# Tuning a minibinder for a plant oxidoreductase domain

The target was an oxidoreductase FAD/NAD(P)-binding domain-containing protein from Petrosaviidae: MRTGDLVEVGGVMGKGFQIERVEGVETVLIFATGSGISPIRSLIESGFGANKRSDVRLYYGARNLQRMAYQDRFKDWEATGVRIVPVLSQPDDLWKGERGYIQAAFSKAKQISDPSSTGAVLCGHKQMTEEVTSVLIADGVSTDKILKNF

The starting design was a 92-residue minibinder: MKKLYLIFNFKNKNKKHRTKEFSIKVKDKEYEIIVKISENRDDARVSIYAPDGSILGIYPFGNIKGYKSYEEIKEEVIKEVEEFLEKIEKRQ

A model of the two together, with the target as the first chain:
């Protein structure tokens, strides 16, 4: 680790998620499915400033709990200021949480109060990233504040 | 009458919810519960962790109003979660 450098996040995404593009926003919405959670873990654990913002949410989608990685980290992540919204498409019947897909859970909630001060980080399945991007743009989030993993 | 939860101009400048943490023991198992209650007390979120650290749920708590105290909200959550955890343990 080089002196003065932040811990690198995301590797394949080059310089990580270019999180500096959302440095000034009060809301950061994070959307992850499947293995896309791994770069998101690196982002959260590198300390991207969730505690300095008004609203940081992680929508994390998986088929079931057996497929949901890093559950043992969720408490620590929430302590840094990230609100986690796990969404299971095929949960067991005792699951107390959101069901279905993260793009639907987000669209129904309509939780963007100030689009001009909102950024997003998307990492996961292509259909999810396309659908979420469309919703964010329709809600007024600037495209240069929507950070994707391609 | 003032409506503390009239929110067509939602400003989330306060980045903190009031957090209540507690444990509930059912038989010989200890579950950890975290309740985050919004500053204006119109919103709460419950997280339930099993003894092995896995989640049993993270969900919005009921239909709360801003006129209940933080302790009243906590007590309602405790009652609901105790009932849920006893159901889980009876199933086992």
């Amino acid at each position: 680790m080089r002196t003065g450098d932040l811990v690198e996040v995301g590797g394949v995404m080059g310089k990580g998620f270019q999180i500096e593009r959302v440095e000034g926003v009060e809301t950061v919405l994070i959307f992850a499915t499947g293995s896309g959670i791994s770069p998101i873990r690196s982002l959260i654990e590198s300390g991207f400033g969730a505690n300095k913002r008004s609203d940081v949410r992680l929508y994390y989608g998986a088929r079931n709990l057996q497929r949901m990685a890093y559950q043992d980290r969720f408490k620590d992540w929430e302590a840094t200021g990230v609100r986690i919204v796990p969404v299971l498409s095929q949960p067991d019947d005792l699951w107390k949480g959101e069901r279905g897909y993260i793009q639907a859970a987000f669209s129904k909630a309509k939780q963007i109060s100030d689009p001009s001060s909102t950024g997003a980080v998307l990492c996961g399945h292509k259909q999810m990233t396309e659908e979420v991007t469309s919703v964010l743009i329709a809600d007024g989030v600037s495209t240069d504040k929507i950070l994707k993993n391609f | 009458m003032k409506k503390l939860y009239l929110i067509f101009n939602f400003k989330n400048k306060n980045k903190k919810h009031r957090t209540k943490e507690f444990s509930i023991k059912v038989k010989d198992k200890e579950y950890e519960i975290i309740v985050k209650i919004s500053e204006n007390r119109d919103d709460a979120r419950v997280s339930i962790y099993a003894p092995d650290g896995s989640i049993l749920g993270i969900y919005p708590f009921g239909n709360i109003k801003g006129y209940k105290s933080y302790e009243e909200i906590k007590e309602e959550v405790i009652k609901e979660v105790e009932e849920f955890l006893e159901k889980i343990e009876k199933r086992q």

The site offered a nonpolar patch (Leu65, Phe74, Pro86, Trp95), a helix carrying Lys75 and Glu78, a strand with Arg83, and a loop holding Leu94 and Lys96. The binder met it with a sheet, loops and a helix. All the structures and binding effects here, however plausible, were computed and not measured.

## The binder's sheet and its edges

With glutamate 21 to isoleucine and arginine 45 to methionine in place, predicted binding was about the same as for the starting design, which remained the working design. The binder's Glu21 had only grazed the target. Its Arg45 had paired with the target's Glu78 and hydrogen-bonded to the Ile84 backbone, but lay near the like-charged Arg83. Methionine kept only the packing on Arg83, perhaps trading away attraction and repulsion together.

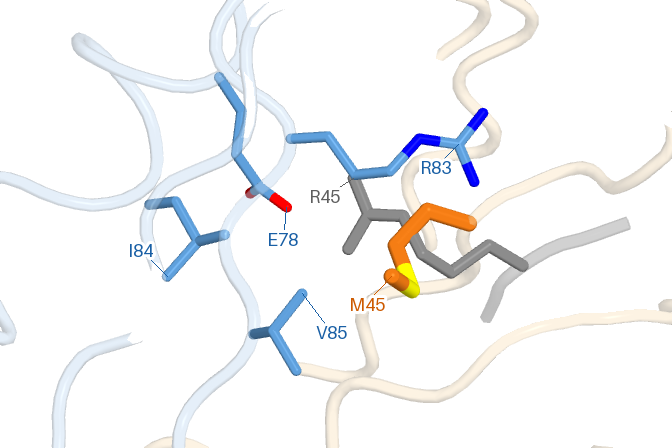
Arginine 45 to methionine, with the old side chain gray, the new one orange, and the target's Glu78, Arg83, Ile84 and Val85 blue. In every panel, a dashed line is a polar contact in that particular model; the discussion ignores those that don't recur across predictions.

When phenylalanine 10 to glutamine and tyrosine 59 to isoleucine were introduced, the modelled complex was weaker. Glutamine lost the ring's contact with the target's Ser113. Isoleucine still touched the target's Lys96, though it may have covered that long side chain less well than tyrosine.

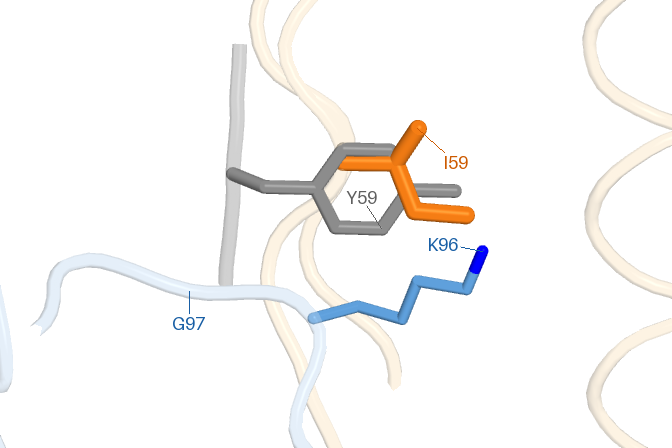
Tyrosine 59 to isoleucine, beside the target's Lys96 and Gly97.

The mutant combining glycine 53 to aspartate with tyrosine 59 to leucine was predicted to grip the target less tightly. The new aspartate formed a salt bridge with the target's Lys75 but also pressed against its Asp72, a possibly awkward meeting of acids. Leucine stayed on the target's Lys96, while the binder's Ile55 slipped off the target's Leu65.

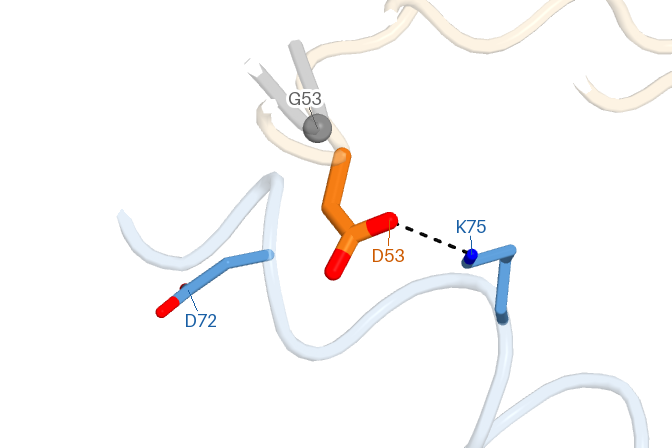
Glycine 53 to aspartate, with the target's Asp72 and Lys75.

With arginine 45 to tyrosine and tyrosine 59 to leucine, computed binding was far weaker than for the working design. Tyr45 rested on the target's Arg83 without arginine's polar bonds, and Leu59 again touched Lys96. The binder shifted, pulling its Ile55 off the target's Leu65, Pro86 and Trp95, which may account for much of the drop.

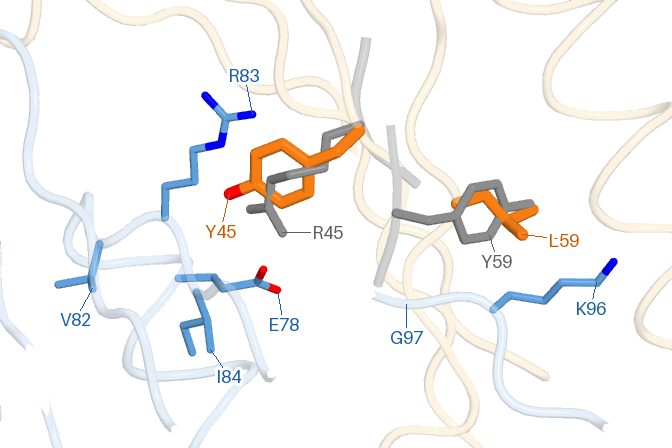
Arginine 45 to tyrosine and tyrosine 59 to leucine, with the target's Glu78, Arg83 and Lys96 among the residues drawn.

When isoleucine 34 to tyrosine and serine 47 to alanine were introduced, the predicted complex was weaker. Tyrosine lay against the target's Lys75 as isoleucine had, and alanine gave up serine's faint contact with Glu78. The bulkier ring may have nudged the sheet, since the binder's Ile55 lost the target's Leu65 and Pro86.

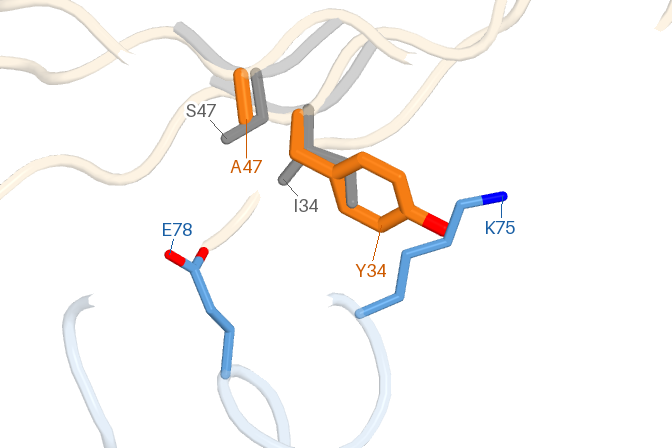
Isoleucine 34 to tyrosine and serine 47 to alanine, facing the target's Lys75 and Glu78.

The mutant carrying phenylalanine 10 to asparagine and tyrosine 59 to asparagine was expected to grip far less tightly. It could not be placed reliably on the target. Small amides had replaced the rings lying on the target's Ser113 and Lys96, probably removing useful packing surface.

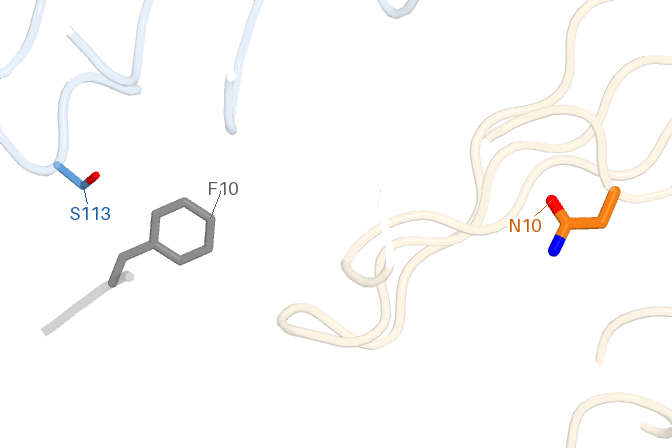
Phenylalanine 10 to asparagine near the target's Ser113, with the mutant laid onto the earlier design's pose.

## The binder loop over the nonpolar patch

With glycine 53 to asparagine and isoleucine 55 to leucine in place, predicted binding was stronger, and this mutant became the working design. Where glycine had hardly reached the target, asparagine packed on Asp72 and hydrogen-bonded to Lys75, without bringing aspartate's negative charge. Leucine kept isoleucine's contacts with the nonpolar patch and its backbone bond to the target's Gln71. As the binder settled, its Tyr49 reached the target's Phe74 and its Glu80 paired with the target's Lys96. Either replacement could have driven the gain.

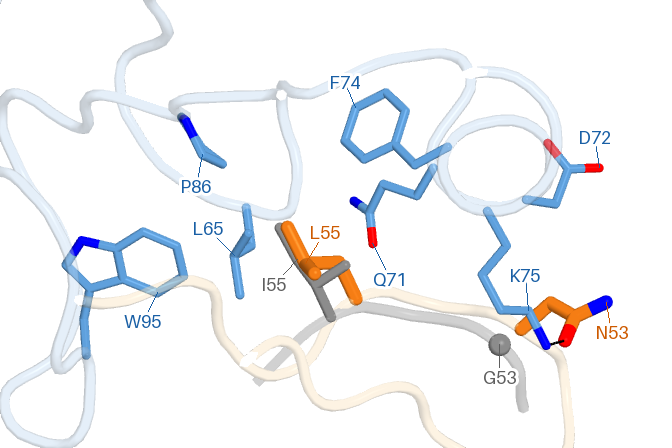
Isoleucine 55 to leucine and glycine 53 to asparagine, with the target's Leu65, Gln71, Asp72, Phe74, Lys75, Pro86 and Trp95.

When leucine 55 to glycine and leucine 56 to threonine were introduced, the modelled complex was far weaker and had no dependable arrangement. The binder's Leu56 had only brushed the target, so the likelier cause was glycine leaving the nonpolar patch uncovered.

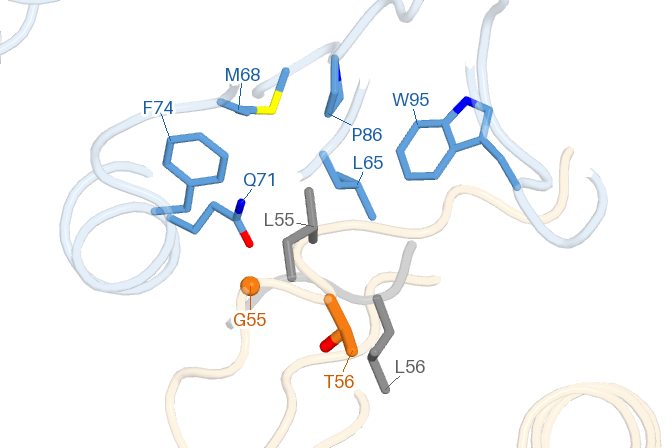
Leucine 55 to glycine and leucine 56 to threonine, laid onto the earlier design's pose near the target's Leu65, Phe74, Pro86 and Trp95.

The mutant with glutamate 32 to methionine and isoleucine 88 to valine was predicted to hold the target far less tightly. Methionine lost glutamate's salt bridge to the target's Lys75 and scarcely touched it, while valine still packed on Leu94. The binder's Tyr49 also left the target's Phe74. Lys75 may have needed a polar partner here.

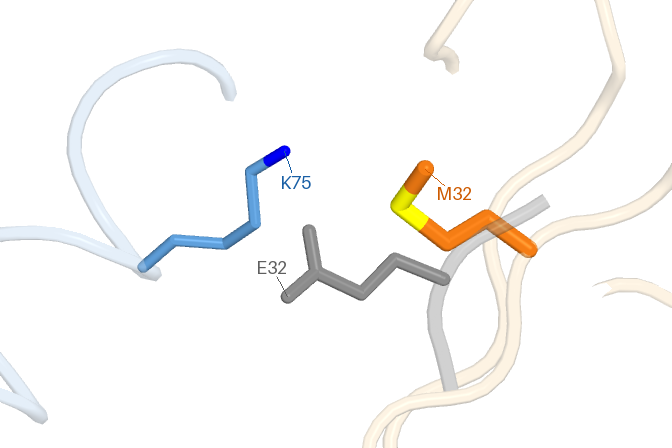
Glutamate 32 to methionine, beside the target's Lys75.

With leucine 55 to serine and isoleucine 58 to glutamate, computed binding was weaker than for the working design. Serine kept the backbone bond to the target's Gln71 and contact with Phe74, but lost Leu65, Pro86 and Trp95. Glutamate exchanged packing on the target's Ile84 and Pro86 for Val85 and a salt bridge with Arg83. The new charge pair apparently did not repay the lost nonpolar contact.

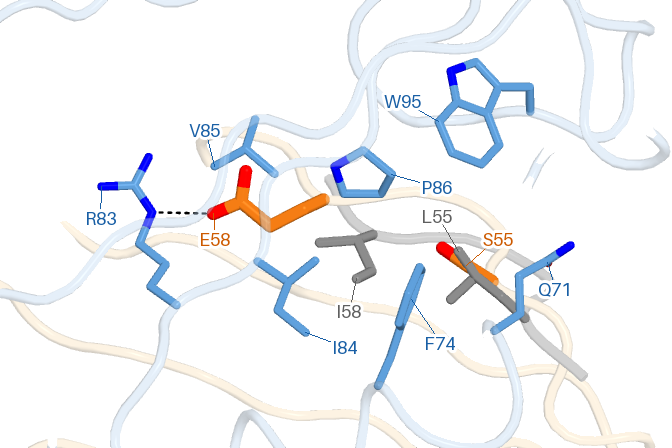
Leucine 55 to serine and isoleucine 58 to glutamate, with target residues including Phe74, Arg83, Pro86 and Trp95.

## The binder's third strand, helix and loops

When asparagine 14 to serine and tyrosine 49 to glutamine were introduced, the predicted complex was far weaker, with no trustworthy placement. The binder's Asn14 had been peripheral, whereas its Tyr49 had lain against the target's Phe74 and Lys75. Glutamine probably could not stand in for that broad ring.

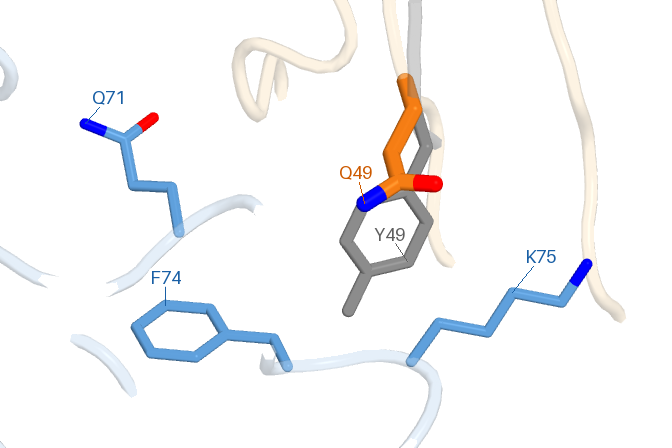
Tyrosine 49 to glutamine, with the target's Gln71, Phe74 and Lys75.

The mutant pairing tyrosine 49 to leucine with leucine 56 to arginine was expected to grip far less tightly. Its position on the target was uncertain too. Leucine offered nonpolar bulk without a ring or hydroxyl, and arginine put a charge near the target's Leu65 and Trp95. Either could have hurt.

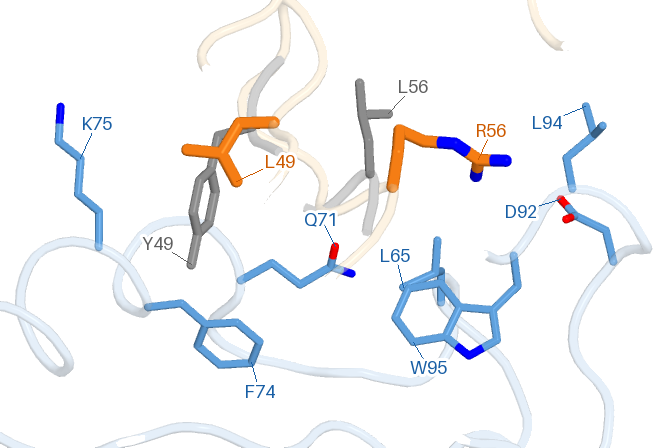
Leucine 56 to arginine and tyrosine 49 to leucine, with target residues including Leu65, Phe74, Lys75 and Trp95.

With leucine 55 to glycine and glutamate 80 to aspartate in place, predicted binding was far weaker, and no convincing complex emerged. Aspartate shortened the side chain that had reached the target's Lys96. Yet both Gly55 mutants had fared alike with different partners, which pointed to the bare nonpolar patch.

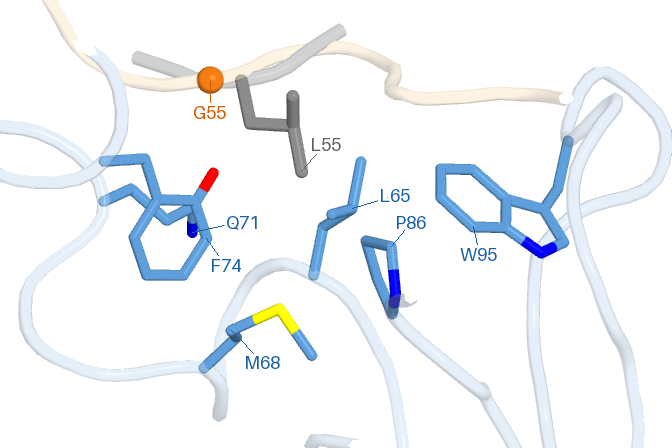
Leucine 55 to glycine, near the target's Leu65, Met68, Gln71, Phe74, Pro86 and Trp95.

When asparagine 14 to tyrosine and serine 47 to lysine were introduced, the modelled complex was far weaker and its geometry unresolved. The original residues had only skimmed the target's Ser54 and Glu78, respectively, so lost contacts explained little. Lysine might have paired with Glu78, but could also have crowded the site or repelled the target's Lys75.

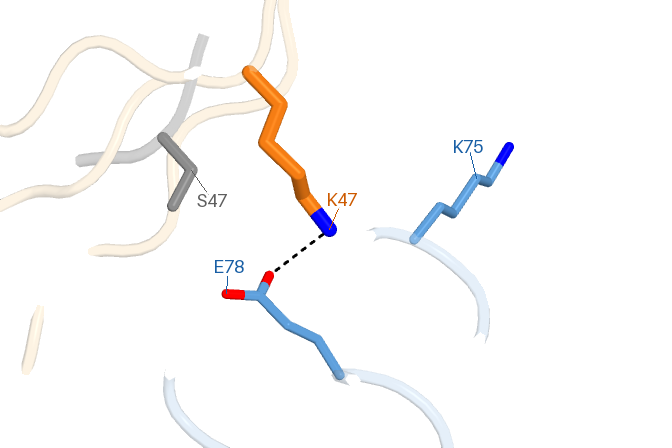
Serine 47 to lysine, facing the target's Lys75 and Glu78.

The mutant bearing lysine 13 to glutamate and glutamate 80 to leucine was predicted to grip far less tightly. Neither new side chain held a lasting target contact. Position 13 had contributed little, but leucine removed the salt bridge to the target's Lys96. The binder also moved, its Tyr49 leaving the target's Phe74 and its Ile58 leaving Ile84, which may have added to the cost.

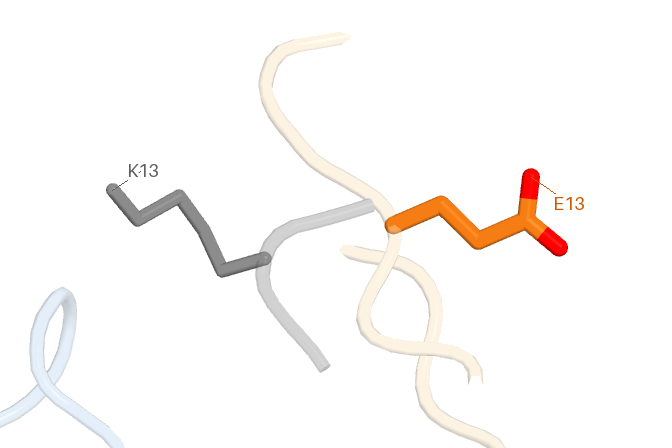
Lysine 13 to glutamate, with the old binder laid onto the new pose and no target residue close enough to draw.

With tyrosine 49 to methionine and arginine 91 to histidine, computed binding was far weaker, and the binder found no reliable seat. Arg91 had paired with the target's Asp92 and packed on Leu94, a job for which the shorter, mostly neutral histidine seemed ill suited. The loss of the ring at position 49 was again a suspect.

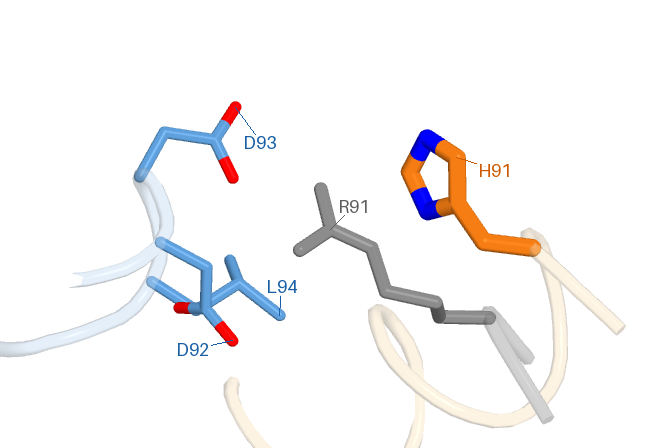
Arginine 91 to histidine near the target's Asp92, Asp93 and Leu94, with the mutant laid onto the earlier design's pose.

## Around the target's Glu78 and Arg83

When glutamate 32 to serine and arginine 45 to phenylalanine were introduced, the predicted complex was tighter, and this became the working design. Serine kept a polar link to the target's Lys75, now a hydrogen bond. Phenylalanine only brushed the target's Arg83, but the like-charge pairing was gone. The binder's His17 now bonded to Arg83 and its Tyr49 to Glu78, although its Asn53 lost the bond to Lys75 and its Glu80 the bridge to Lys96. Removing Arg45 had brought no gain in the methionine and tyrosine mutants, so the benefit probably depended on the surrounding residues.

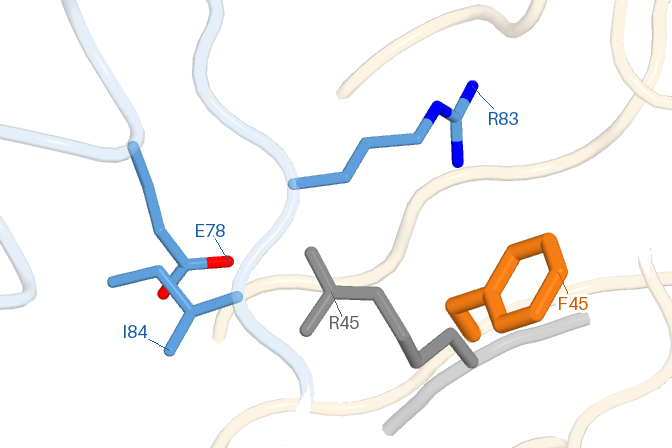
Arginine 45 to phenylalanine, with the target's Glu78, Arg83 and Ile84.

The mutant with histidine 17 to lysine and lysine 36 to glutamine was expected to grip just about as tightly, and was not carried forward. Lys17 lost histidine's hold on the target's Arg83. Gln36 swapped a salt bridge with the target's Glu78 for packing on it and hydrogen bonds to the backbone of Glu78 and Val82. Gains and losses may have cancelled.

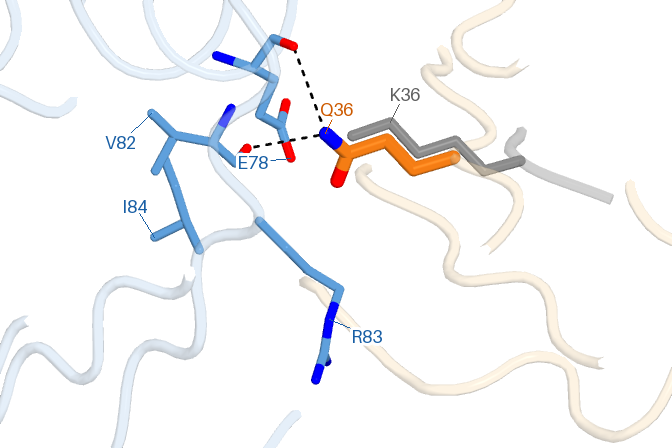
Lysine 36 to glutamine, with the target's Glu78, Val82, Arg83 and Ile84.

## What this target wants

The best design carried glutamate 32 to serine, arginine 45 to phenylalanine, glycine 53 to asparagine and isoleucine 55 to leucine. It was confidently placed and predicted to bind far better than the start: MKKLYLIFNFKNKNKKHRTKEFSIKVKDKEYSIIVKISENRDDAFVSIYAPDNSLLGIYPFGNIKGYKSYEEIKEEVIKEVEEFLEKIEKRQ

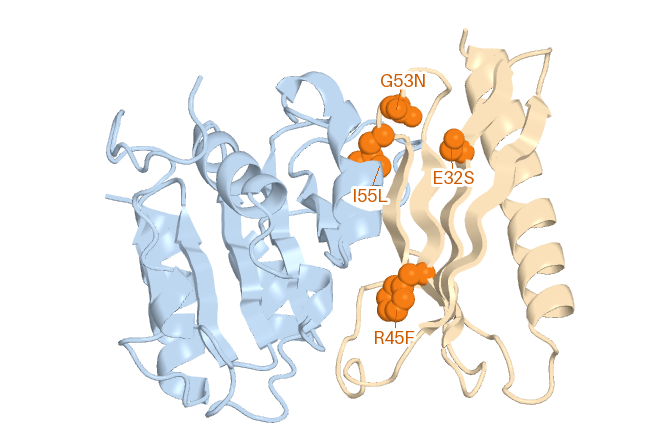
The whole final complex, with the target pale blue, the binder pale orange, and side chains that differ from the start as orange spheres.

Replacements always came in pairs, so preferences at single positions remained inferences. The predictions favored a bulky aliphatic residue at binder position 55, filling the target's patch of Leu65, Phe74, Pro86 and Trp95, with Ile58 alongside. They favored tyrosine at position 49, against the target's Phe74, Lys75 and Glu78, and at position 59, against Lys96. Every mutant that gave up either tyrosine was predicted to bind worse.

Around that core, the models favored polar partners for the target's charges: the binder's Ser32 for Lys75, neutral Asn53 beside Asp72, small Ser47 for Glu78, and Arg91 near Asp92 and Asp93. The binder's Phe10 packed on the target's Arg57, Arg83 and Val85, and its Phe84 and Ile88 covered Leu94. Uncharged phenylalanine suited position 45 in combination with Ser32.

The predictions argued against shrinking position 55, removing the rings at 10, 49 and 59, or replacing Glu80 with aspartate or leucine. They also warned against adding salt bridges at the expense of nonpolar packing.